Researcher: An aspartate lies one helical turn from an arginine in this site on the target, an NADPH-dependent FMN reductase-like domain-containing protein from Actinomycetes. The binder is a nanobody.

Target sequence: MSRIVVISGGLGSPSSTRVLSDDIVARLRDALALKGEDLDAQIVELRELAHPITDAMLTGFPTGDLARVVEDVAEADALVVVSPTFSASISELVKSFFDILEPGTVTGKPVLLAATGGTERHSLMIDFAMRPLFSYLGALPVRTGVFAATSDFGGAGAVSLEGRVAQAADELADAMVGAPRKAKDDDFVDFATLLRR

Starting nanobody: QLQLVESGGGLVQPGGSLRLSCEASGFTISDYLTYWYRQAPGKQRELVAFITSDGIIGYADSVKGRFTISRDNAKNTVYLQMNSLRPEDTAIYYCVTSVKEGFRITLYWGKGTPVTVSS

The two are predicted to dock like this:
């Protein structure tokens, strides 16, 4: 049983970060199933914790539900961080959450970095804003960052579901079980995993 | 007990149509995000379409213009109308609901309904 916490920084309800978060979890579950692992995933919407996060910045310690989320982050085998792009950078809410953590909380922890935004140039936000932060925190971002473009909220929908989600999920799964290379075929599907429900 | 039951799959010729249904029990499906995923033999699952509680809809590029997701709140059911079907649409189709309890989110999966497109 592998455990992850997804930190989702969307402000809308529901938001494009929520759709991307759900898809990353679905793809990671498939990637871990090929390795004989089950996934226990928690998705945390930080907007529900915005006031406690601000309080923790002022008091120096988290309480209540936020304290439980911080413990879950510390205990997780990996993290997924999904941030909207605000002013060409990481969400202030996402940044604030990681700022309140005690030093060392995420050191050595594999992390998948993901972003949403209106243009595909937002992969630059991952490399220039997110990676430096998580590098400073001592986390281990996987090589592939994931971007989802949000081009339109009218008509049939606004979230592009294309991208490198499967590749990033494979990299995260490899990092979680300590196997940098998969044994054989990436297309192999474990039949026992299909029968698990 | 939260359950999702897919139906409407089957064998169809290329260019044909099928309508998939996802009936929810134990909860009100319109309160949550609902997805259709599919998994072709030997491939990873892929997102096909979604509908939010607010009625915002999105599609994968591979099905855009051919598939339509909709919801009937009176029947507690989400549909996927699949037109102009192609052999590459052959897959097991899954209904998935993303349920939020407080700040935590859980994905619930149906058992799937198989769709085969072949001559």
């Amino acid at each position: 049983m592998s455990r992850i916490v997804v930190i989702s920084g969307g402000l809308g309800s529901p938001s494009s970060t929520r759709v991307l978060s759900d898809d990353i979890v679905a793809r990671l579950r498939d990637a871990l199933a090929l390795k004989g692992e089950d996934l226990d995933a928690q998705i945390v919407e930080l907007r529900e914790l915005a006031h406690p996060i601000t309080d923790a910045m002022l008091t120096g310690f988290p309480t209540g539900d936020l304290a439980r989320v911080v413990e879950d982050v510390a205990e997780a085998d990996a993290l997924v961080v999904v941030s909207p792009t605000f002013s060409a950078s990481i969400s202030e809410l996402v940044k604030s959450f990681f700022d309140i953590l005690e030093p060392g909380t995420v050191t050595g922890k594999p992390v998948l970095l993901a972003a949403t935004g209106g243009t595909e140039r937002h992969s630059l936000m991952i490399d220039f804003a997110m990676r430096p932060l998580f590098s400073y925190l001592g986390a281990l971002p996987v090589r592939t960052g994931v971007f989802a473009a949000t081009s339109d909220f009218g008509g049939a929908g606004a979230v592009s579901l294309e991208g490198r989600v499967a590749q990033a999920a494979d990299e995260l799964a490899d990092a979680m079980v300590g196997a940098p290379r998969k044994a054989k075929d990436d297309d192999f599907v474990d039949f026992a995993t299909l029968l698990r429900r | 007990q939260l359950q999702l039951v897919e139906s409407g799959g089957g064998l169809v010729q290329p260019g044909g149509s099928l309508r998939l249904s996802c009936e929810a029990s134990g909860f009100t499906i319109s309160d949550y995000l609902t997805y259709w995923y599919r998994q072709a033999p030997g491939k990873q699952r892929e997102l096909v379409a979604f509908i939010t509680s607010d009625g915002i809809i999105g599609y994968a590029d591979s099905v855009k213009g051919r598939f339509t997701i909709s919801r009937d709140n009176a029947k507690n059911t989400v549909y996927l109308q699949m037109n102009s079907l192609r052999p590459e649409d052959t897959a097991i189709y899954y209904c998935v609901t993303s349920v939020k309890e407080g700040f935590r989110i859980t994905l619930y999966w149906g058992k799937g309904t198989p769709v085969t497109v072949s001559s």

How do they meet?

Modeller: The binder's CDR1, CDR2 and framework cover the helix bearing that pair, Asp22 and Arg18, while CDR3 also pairs its backbone with a target strand at Ile43 and Glu45. Numbering runs sequentially along each chain, without an antibody scheme. Every structure and outcome here comes from computation, with nothing measured in an assay.

Researcher: The first candidate has tyrosine in place of Arg104 in CDR3. The arginine hydrogen-bonds to target Gln42 and forms a salt bridge with Asp72. Does the swap improve affinity?

Modeller: No, predicted affinity is steady. Tyrosine rests against target Gln42 and Val44 and hydrogen-bonds to Asp72, perhaps offsetting the lost salt bridge and the bonds its neighbours lose to target Glu45. The starting sequence remains the working design.

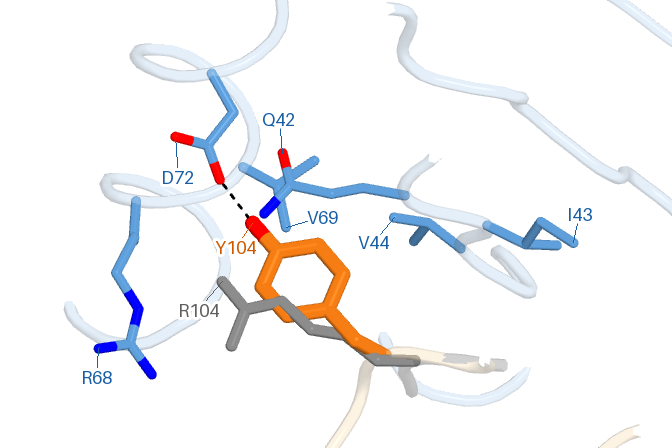
Tyrosine (orange) in place of Arg104 (gray), with target residues including Gln42, Val44 and Asp72 in blue. Each close-up shows one of several predicted models, with close polar atoms joined by dashes; the text follows the consensus of the predictions, so the two can differ.

Researcher: Does binding survive that same swap together with alanine in place of Ser98, a CDR3 residue that hydrogen-bonds to target Arg18 and Asp22?

Modeller: Yes, it is predicted to be intact, though no better, so neither swap is kept. Alanine only grazes that pair, while tyrosine lies against target Gln42, Val44 and Val69 and bonds to Asp72. The added packing may compensate for the missing serine bonds.

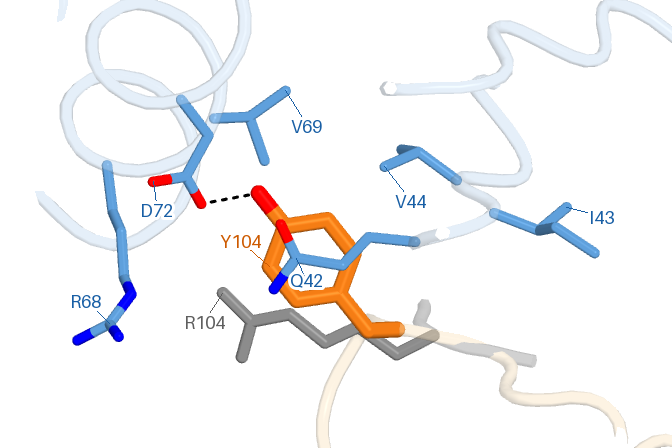
Tyrosine in place of Arg104, near target Gln42, Val44, Val69 and Asp72.

Researcher: Leu107 in CDR3 sits against target Asp22 and Val25. Does arginine in place of Leu107 make the binder less effective?

Modeller: Yes, far less effective in the prediction, and leucine stays. No reliable bound arrangement emerges, so the new contacts are unknown. Possibly a long, charged side chain fits poorly beside the valine, despite the nearby aspartate.

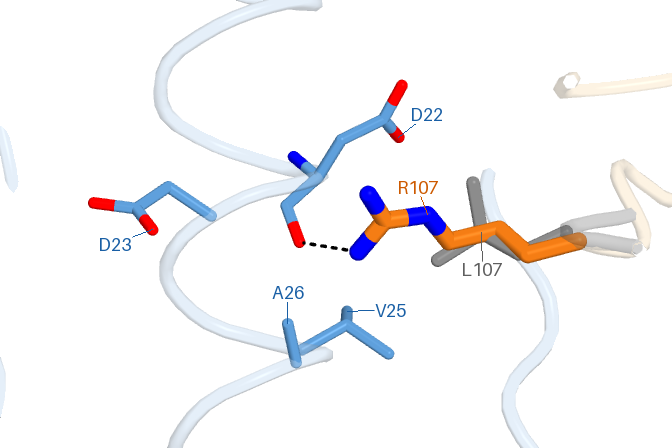
Arginine in place of Leu107, with target Asp22, Asp23, Val25 and Ala26.

Researcher: Does alanine in place of Ser98 improve affinity on its own, without the serine hydroxyl that bonds to target Arg18 and Asp22?

Modeller: No, predicted affinity drops sharply, so serine stays. Alanine hardly reaches either residue, and losing those hydrogen bonds is the likely cost. The same loss is tolerated alongside binder Tyr104, however, so the penalty depends on context in a way the contacts do not fully explain.

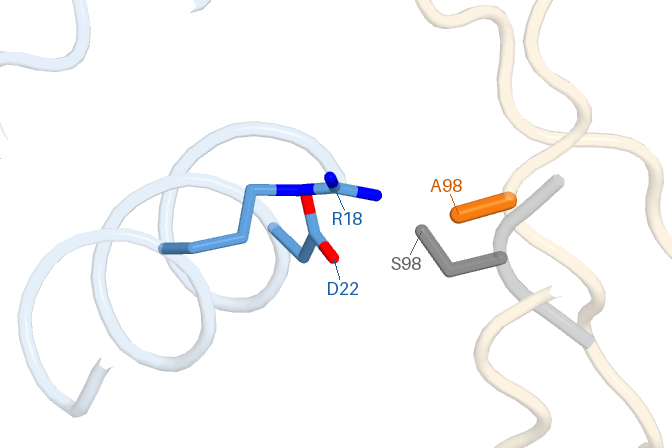
Alanine in place of Ser98, beside target Arg18 and Asp22.

Researcher: Ile57 in CDR2 has no consistent contact with the target. Does binding survive phenylalanine in place of Ile57?

Modeller: Yes, modelled binding is intact. The ring just brushes the target loop at Gly157 and Ala158, probably burying too little surface to matter. The swap is not carried forward.

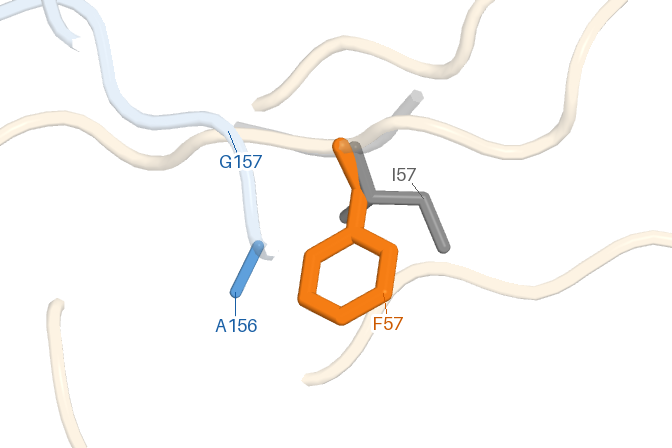
Phenylalanine in place of Ile57, near target Ala156 and Gly157.

Researcher: Lys100 in CDR3 forms salt bridges with target Glu45 and Glu48, but also lies near the positive Arg47. Does serine in place of Lys100 make the binder less effective?

Modeller: No, it is predicted to be more effective, and this becomes the working design. Serine only skims target Arg18. Elsewhere, binder Leu33 gains contact with target Val19, while binder Arg104 loses its bonds to Gln42 and Asp72. Relief from repulsion by Arg47 may outweigh the salt bridges, which often contribute little when exposed to water.

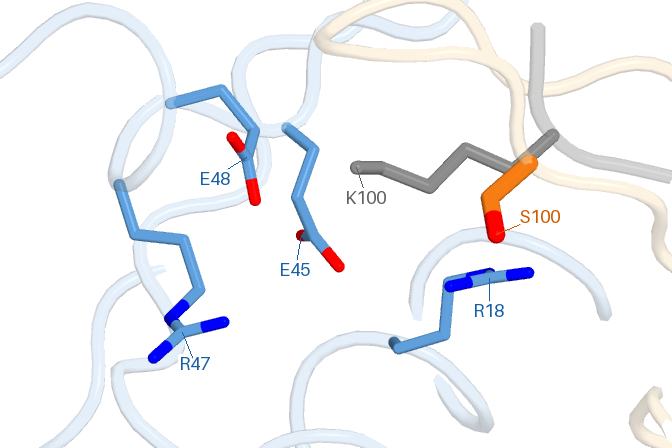
Serine in place of Lys100, with target Arg18, Glu45, Arg47 and Glu48.

Researcher: Next, CDR3 has tryptophan in place of Phe103 and valine in place of Ile105. The phenylalanine touches target Glu48, Leu49, Asp65 and Val69, and the isoleucine touches Arg18, Ile43 and Glu45. Does the pair improve affinity?

Modeller: Yes, computed affinity improves, and both swaps enter the working design. Tryptophan spans target Gln42, Val44, Leu49, Asp65 and Val69 and hydrogen-bonds to Asp65. Valine still touches Arg18 and Ile43, and both positions keep their backbone bonds to the strand. The larger ring may fill this partly hydrophobic patch better, but this candidate cannot separate the swaps.

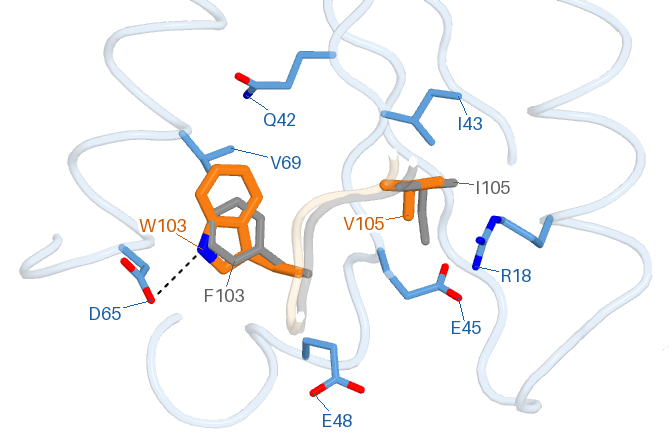
Tryptophan in place of Phe103 and valine in place of Ile105, with target Arg18, Ile43, Glu45, Asp65 and Val69.

Researcher: Does binding survive isoleucine in place of Trp103, given the ring's broad packing and its bond to target Asp65?

Modeller: No, it is predicted to weaken, so tryptophan stays. Isoleucine keeps the backbone bond to target Glu45 and touches Glu48, Leu49 and Asp65, but loses Gln42, Val44, Val69 and the Asp65 hydrogen bond. A smaller, branched side chain seems unable to cover the patch.

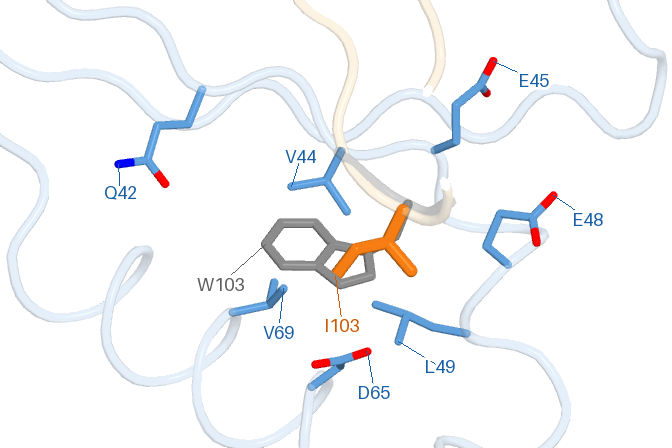
Isoleucine in place of Trp103, with target Gln42, Val44, Leu49, Asp65 and Val69.

Researcher: Leu33 in CDR1 lies against target Pro14, Arg18 and Val19, and binder Arg104 now bonds to target Gln42 again. Do asparagine in place of Leu33 and phenylalanine in place of Arg104 make the binder less effective?

Modeller: Yes, much less effective as modelled, and neither is kept. Asparagine makes only glancing contact with target Ser15, Arg18, Val19 and Asp22, while phenylalanine leans on Gln42 without a hydrogen bond. Losing leucine's hydrophobic packing is a plausible cause, but either swap could contribute.

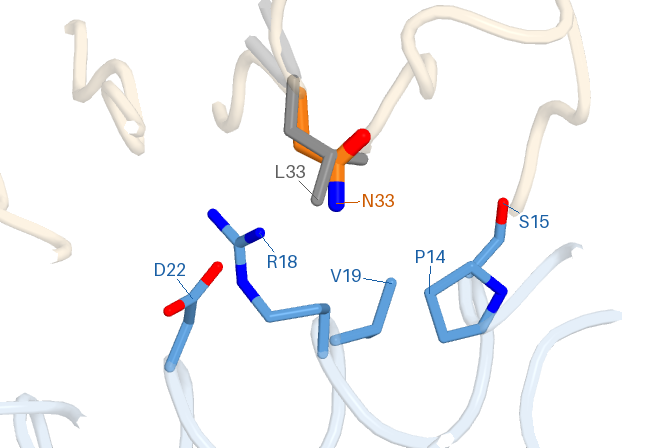
Asparagine in place of Leu33, with target Pro14, Ser15, Arg18, Val19 and Asp22.

Researcher: Tyr35 in CDR1 presses against target Val19 and Asp22 and hydrogen-bonds to the aspartate. Does isoleucine in place of Tyr35 improve affinity?

Modeller: No, predicted affinity falls steeply, and the swap is dropped. Isoleucine scarcely meets Asp22. It has neither tyrosine's reach nor its hydroxyl, which probably explains why packing and hydrogen bond disappear together.

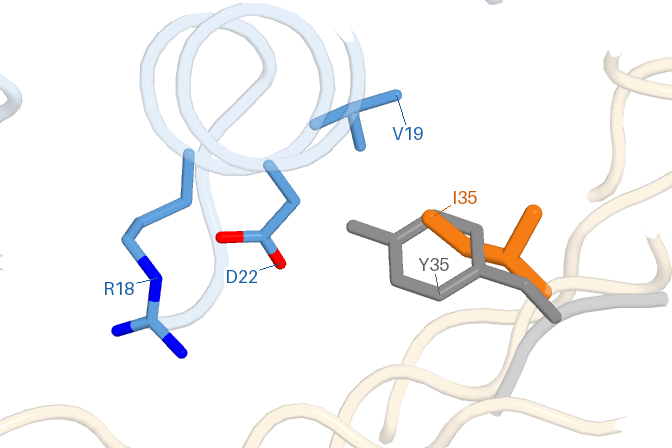
Isoleucine in place of Tyr35, beside target Arg18, Val19 and Asp22.

Researcher: Binder Val105 touches target Arg18 and Ile43. Does binding survive a return to isoleucine in place of Val105?

Modeller: Yes, it is computed to be intact, with no gain, so valine stays. Isoleucine adds contact with target Glu45 and keeps the backbone bond to Ile43. Either branched residue seems to serve, which suggests that tryptophan supplies the earlier paired improvement.

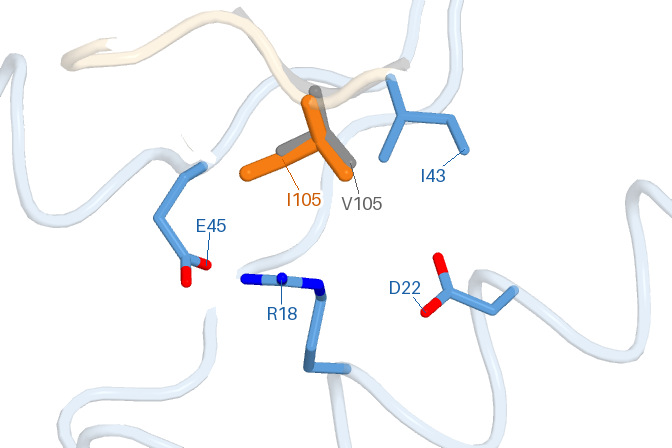
Isoleucine in place of Val105, with target Arg18, Asp22, Ile43 and Glu45.

Researcher: Binder Ser98 still hydrogen-bonds to target Arg18 and Asp22. Does histidine in place of Ser98 make the binder less effective?

Modeller: Yes, the predicted loss is large, and serine is retained. Histidine touches both residues and bonds to Asp22, but the bonds to Arg18 vanish, and binder Leu33 loses its packing on target Pro14 and Val19. The ring may be too bulky to let the surfaces settle together.

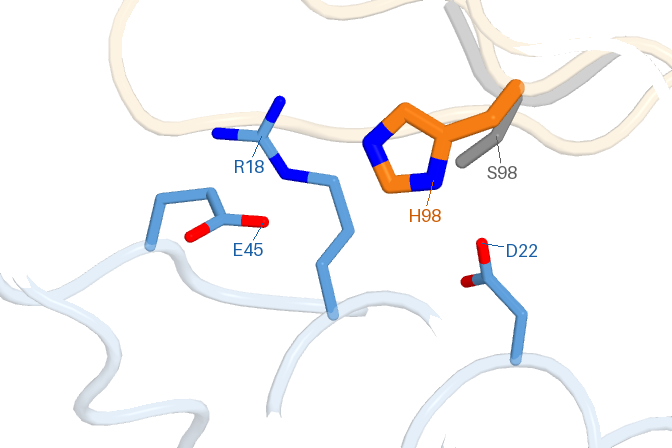
Histidine in place of Ser98, near target Arg18, Asp22 and Glu45.

Researcher: Does methionine in place of Tyr35, the ring that covers target Val19 and bonds to Asp22, improve affinity?

Modeller: No, expected affinity drops a long way, so tyrosine stays. The binder's placement is too uncertain to describe contacts. Together with the isoleucine result, this suggests that hydrophobicity alone is insufficient here, though it does not distinguish the ring's role from the hydroxyl's.

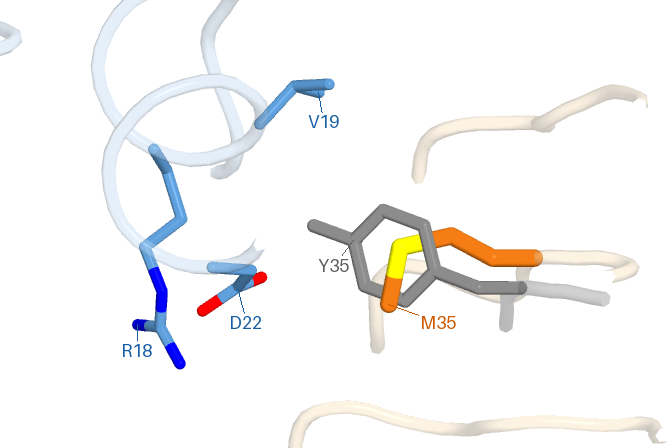
Methionine in place of Tyr35, with target Arg18, Val19 and Asp22.

Researcher: Does binding survive tyrosine in place of Arg104 combined with isoleucine in place of Val105? The arginine bonds to target Gln42, and the valine touches Arg18 and Ile43.

Modeller: No, modelled binding weakens, and the pair is set aside. Tyrosine trades the Gln42 bond for packing, isoleucine again reaches target Glu45, and binder Trp103 loses contact with Gln42. Since isoleucine alone is neutral, tyrosine or the combination seems responsible. Tyrosine is harmless in the starting sequence, so it may compete with the neighbouring tryptophan here.

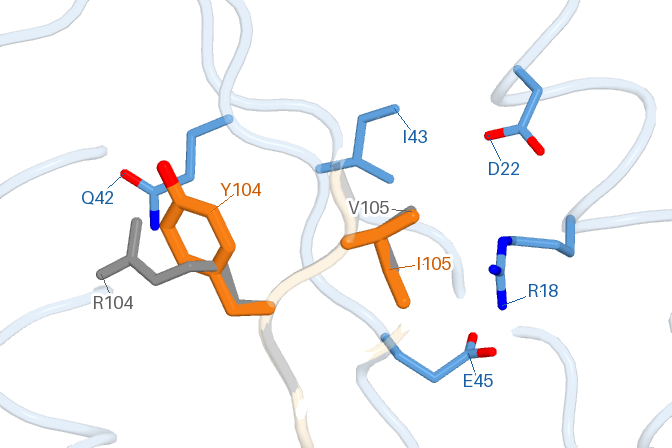
Tyrosine in place of Arg104 and isoleucine in place of Val105, with target Arg18, Gln42, Ile43 and Glu45.

Researcher: Binder Trp103 covers target Gln42, Val44, Leu49 and Val69 and bonds to Asp65. Does tyrosine in place of Trp103 make the binder less effective?

Modeller: No, it is predicted to be about equally effective, and the working design stands. Tyrosine keeps the packing on Val44, Leu49, Asp65 and Val69 and the backbone bond to Glu45. It lacks the Gln42 contact and the Asp65 hydrogen bond, so aromatic coverage probably matters more than either.

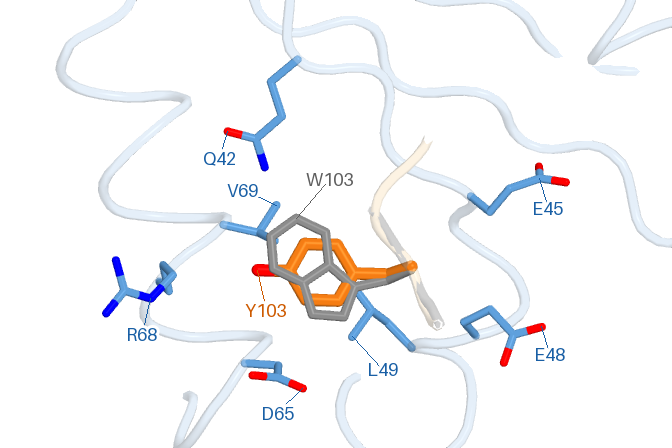
Tyrosine in place of Trp103, with target Gln42, Glu45, Leu49, Asp65 and Val69.

Researcher: Tyr59 in CDR2 only brushes target Ala158. Does phenylalanine in place of Tyr59 improve affinity?

Modeller: No, predicted affinity is steady, and tyrosine stays. Phenylalanine lightly touches target Gly157, Ala158 and Val159, so the hydroxyl appears to contribute little at this edge of the interface.

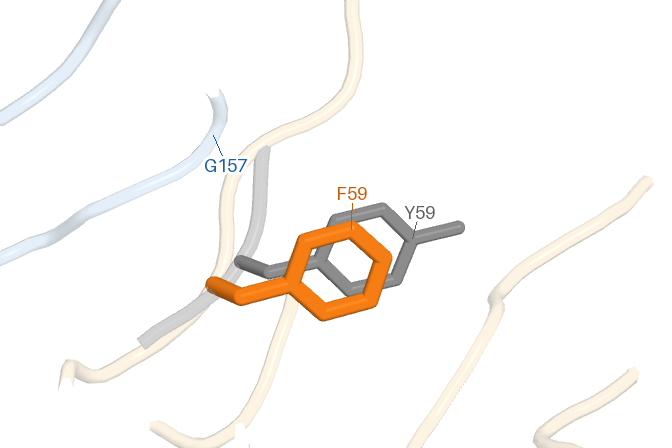
Phenylalanine in place of Tyr59, near target Gly157.

Researcher: Which design is best overall?

Modeller: The one with serine in place of Lys100, tryptophan in place of Phe103 and valine in place of Ile105. It is predicted to bind far better than the start, and its interface is modelled with confidence.

Its sequence: QLQLVESGGGLVQPGGSLRLSCEASGFTISDYLTYWYRQAPGKQRELVAFITSDGIIGYADSVKGRFTISRDNAKNTVYLQMNSLRPEDTAIYYCVTSVSEGWRVTLYWGKGTPVTVSS

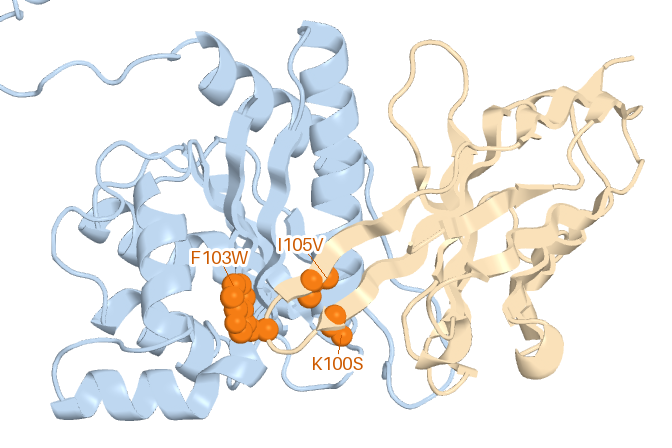
The whole final complex, with the target pale blue, the binder pale orange and the side chains that differ from the start as orange spheres.

Researcher: What does this target want from a binder?

Modeller: Against the target helix, the predictions favor tyrosine at binder position 35 bonding to Asp22, a small serine at 98 bridging Arg18 and Asp22, and leucine at 107 and probably at 33. The binder's framework adds contacts from Tyr37, Gln39, Gln44, Arg45 and Trp109 around target Asp23, Ala26 and Asp30, though no swap tests them.

Along the target strand, they favor CDR3 backbone pairing with Ile43 and Glu45, with tryptophan or tyrosine at binder position 103, valine or isoleucine at 105, and serine over lysine at 100. Phenylalanine at 57 or 59 makes little difference. They argue against aliphatic replacements at 35 or 103, arginine at 107, adding bulk or removing the hydroxyl alone at 98 and, more tentatively, an aromatic residue at 104 beside Trp103.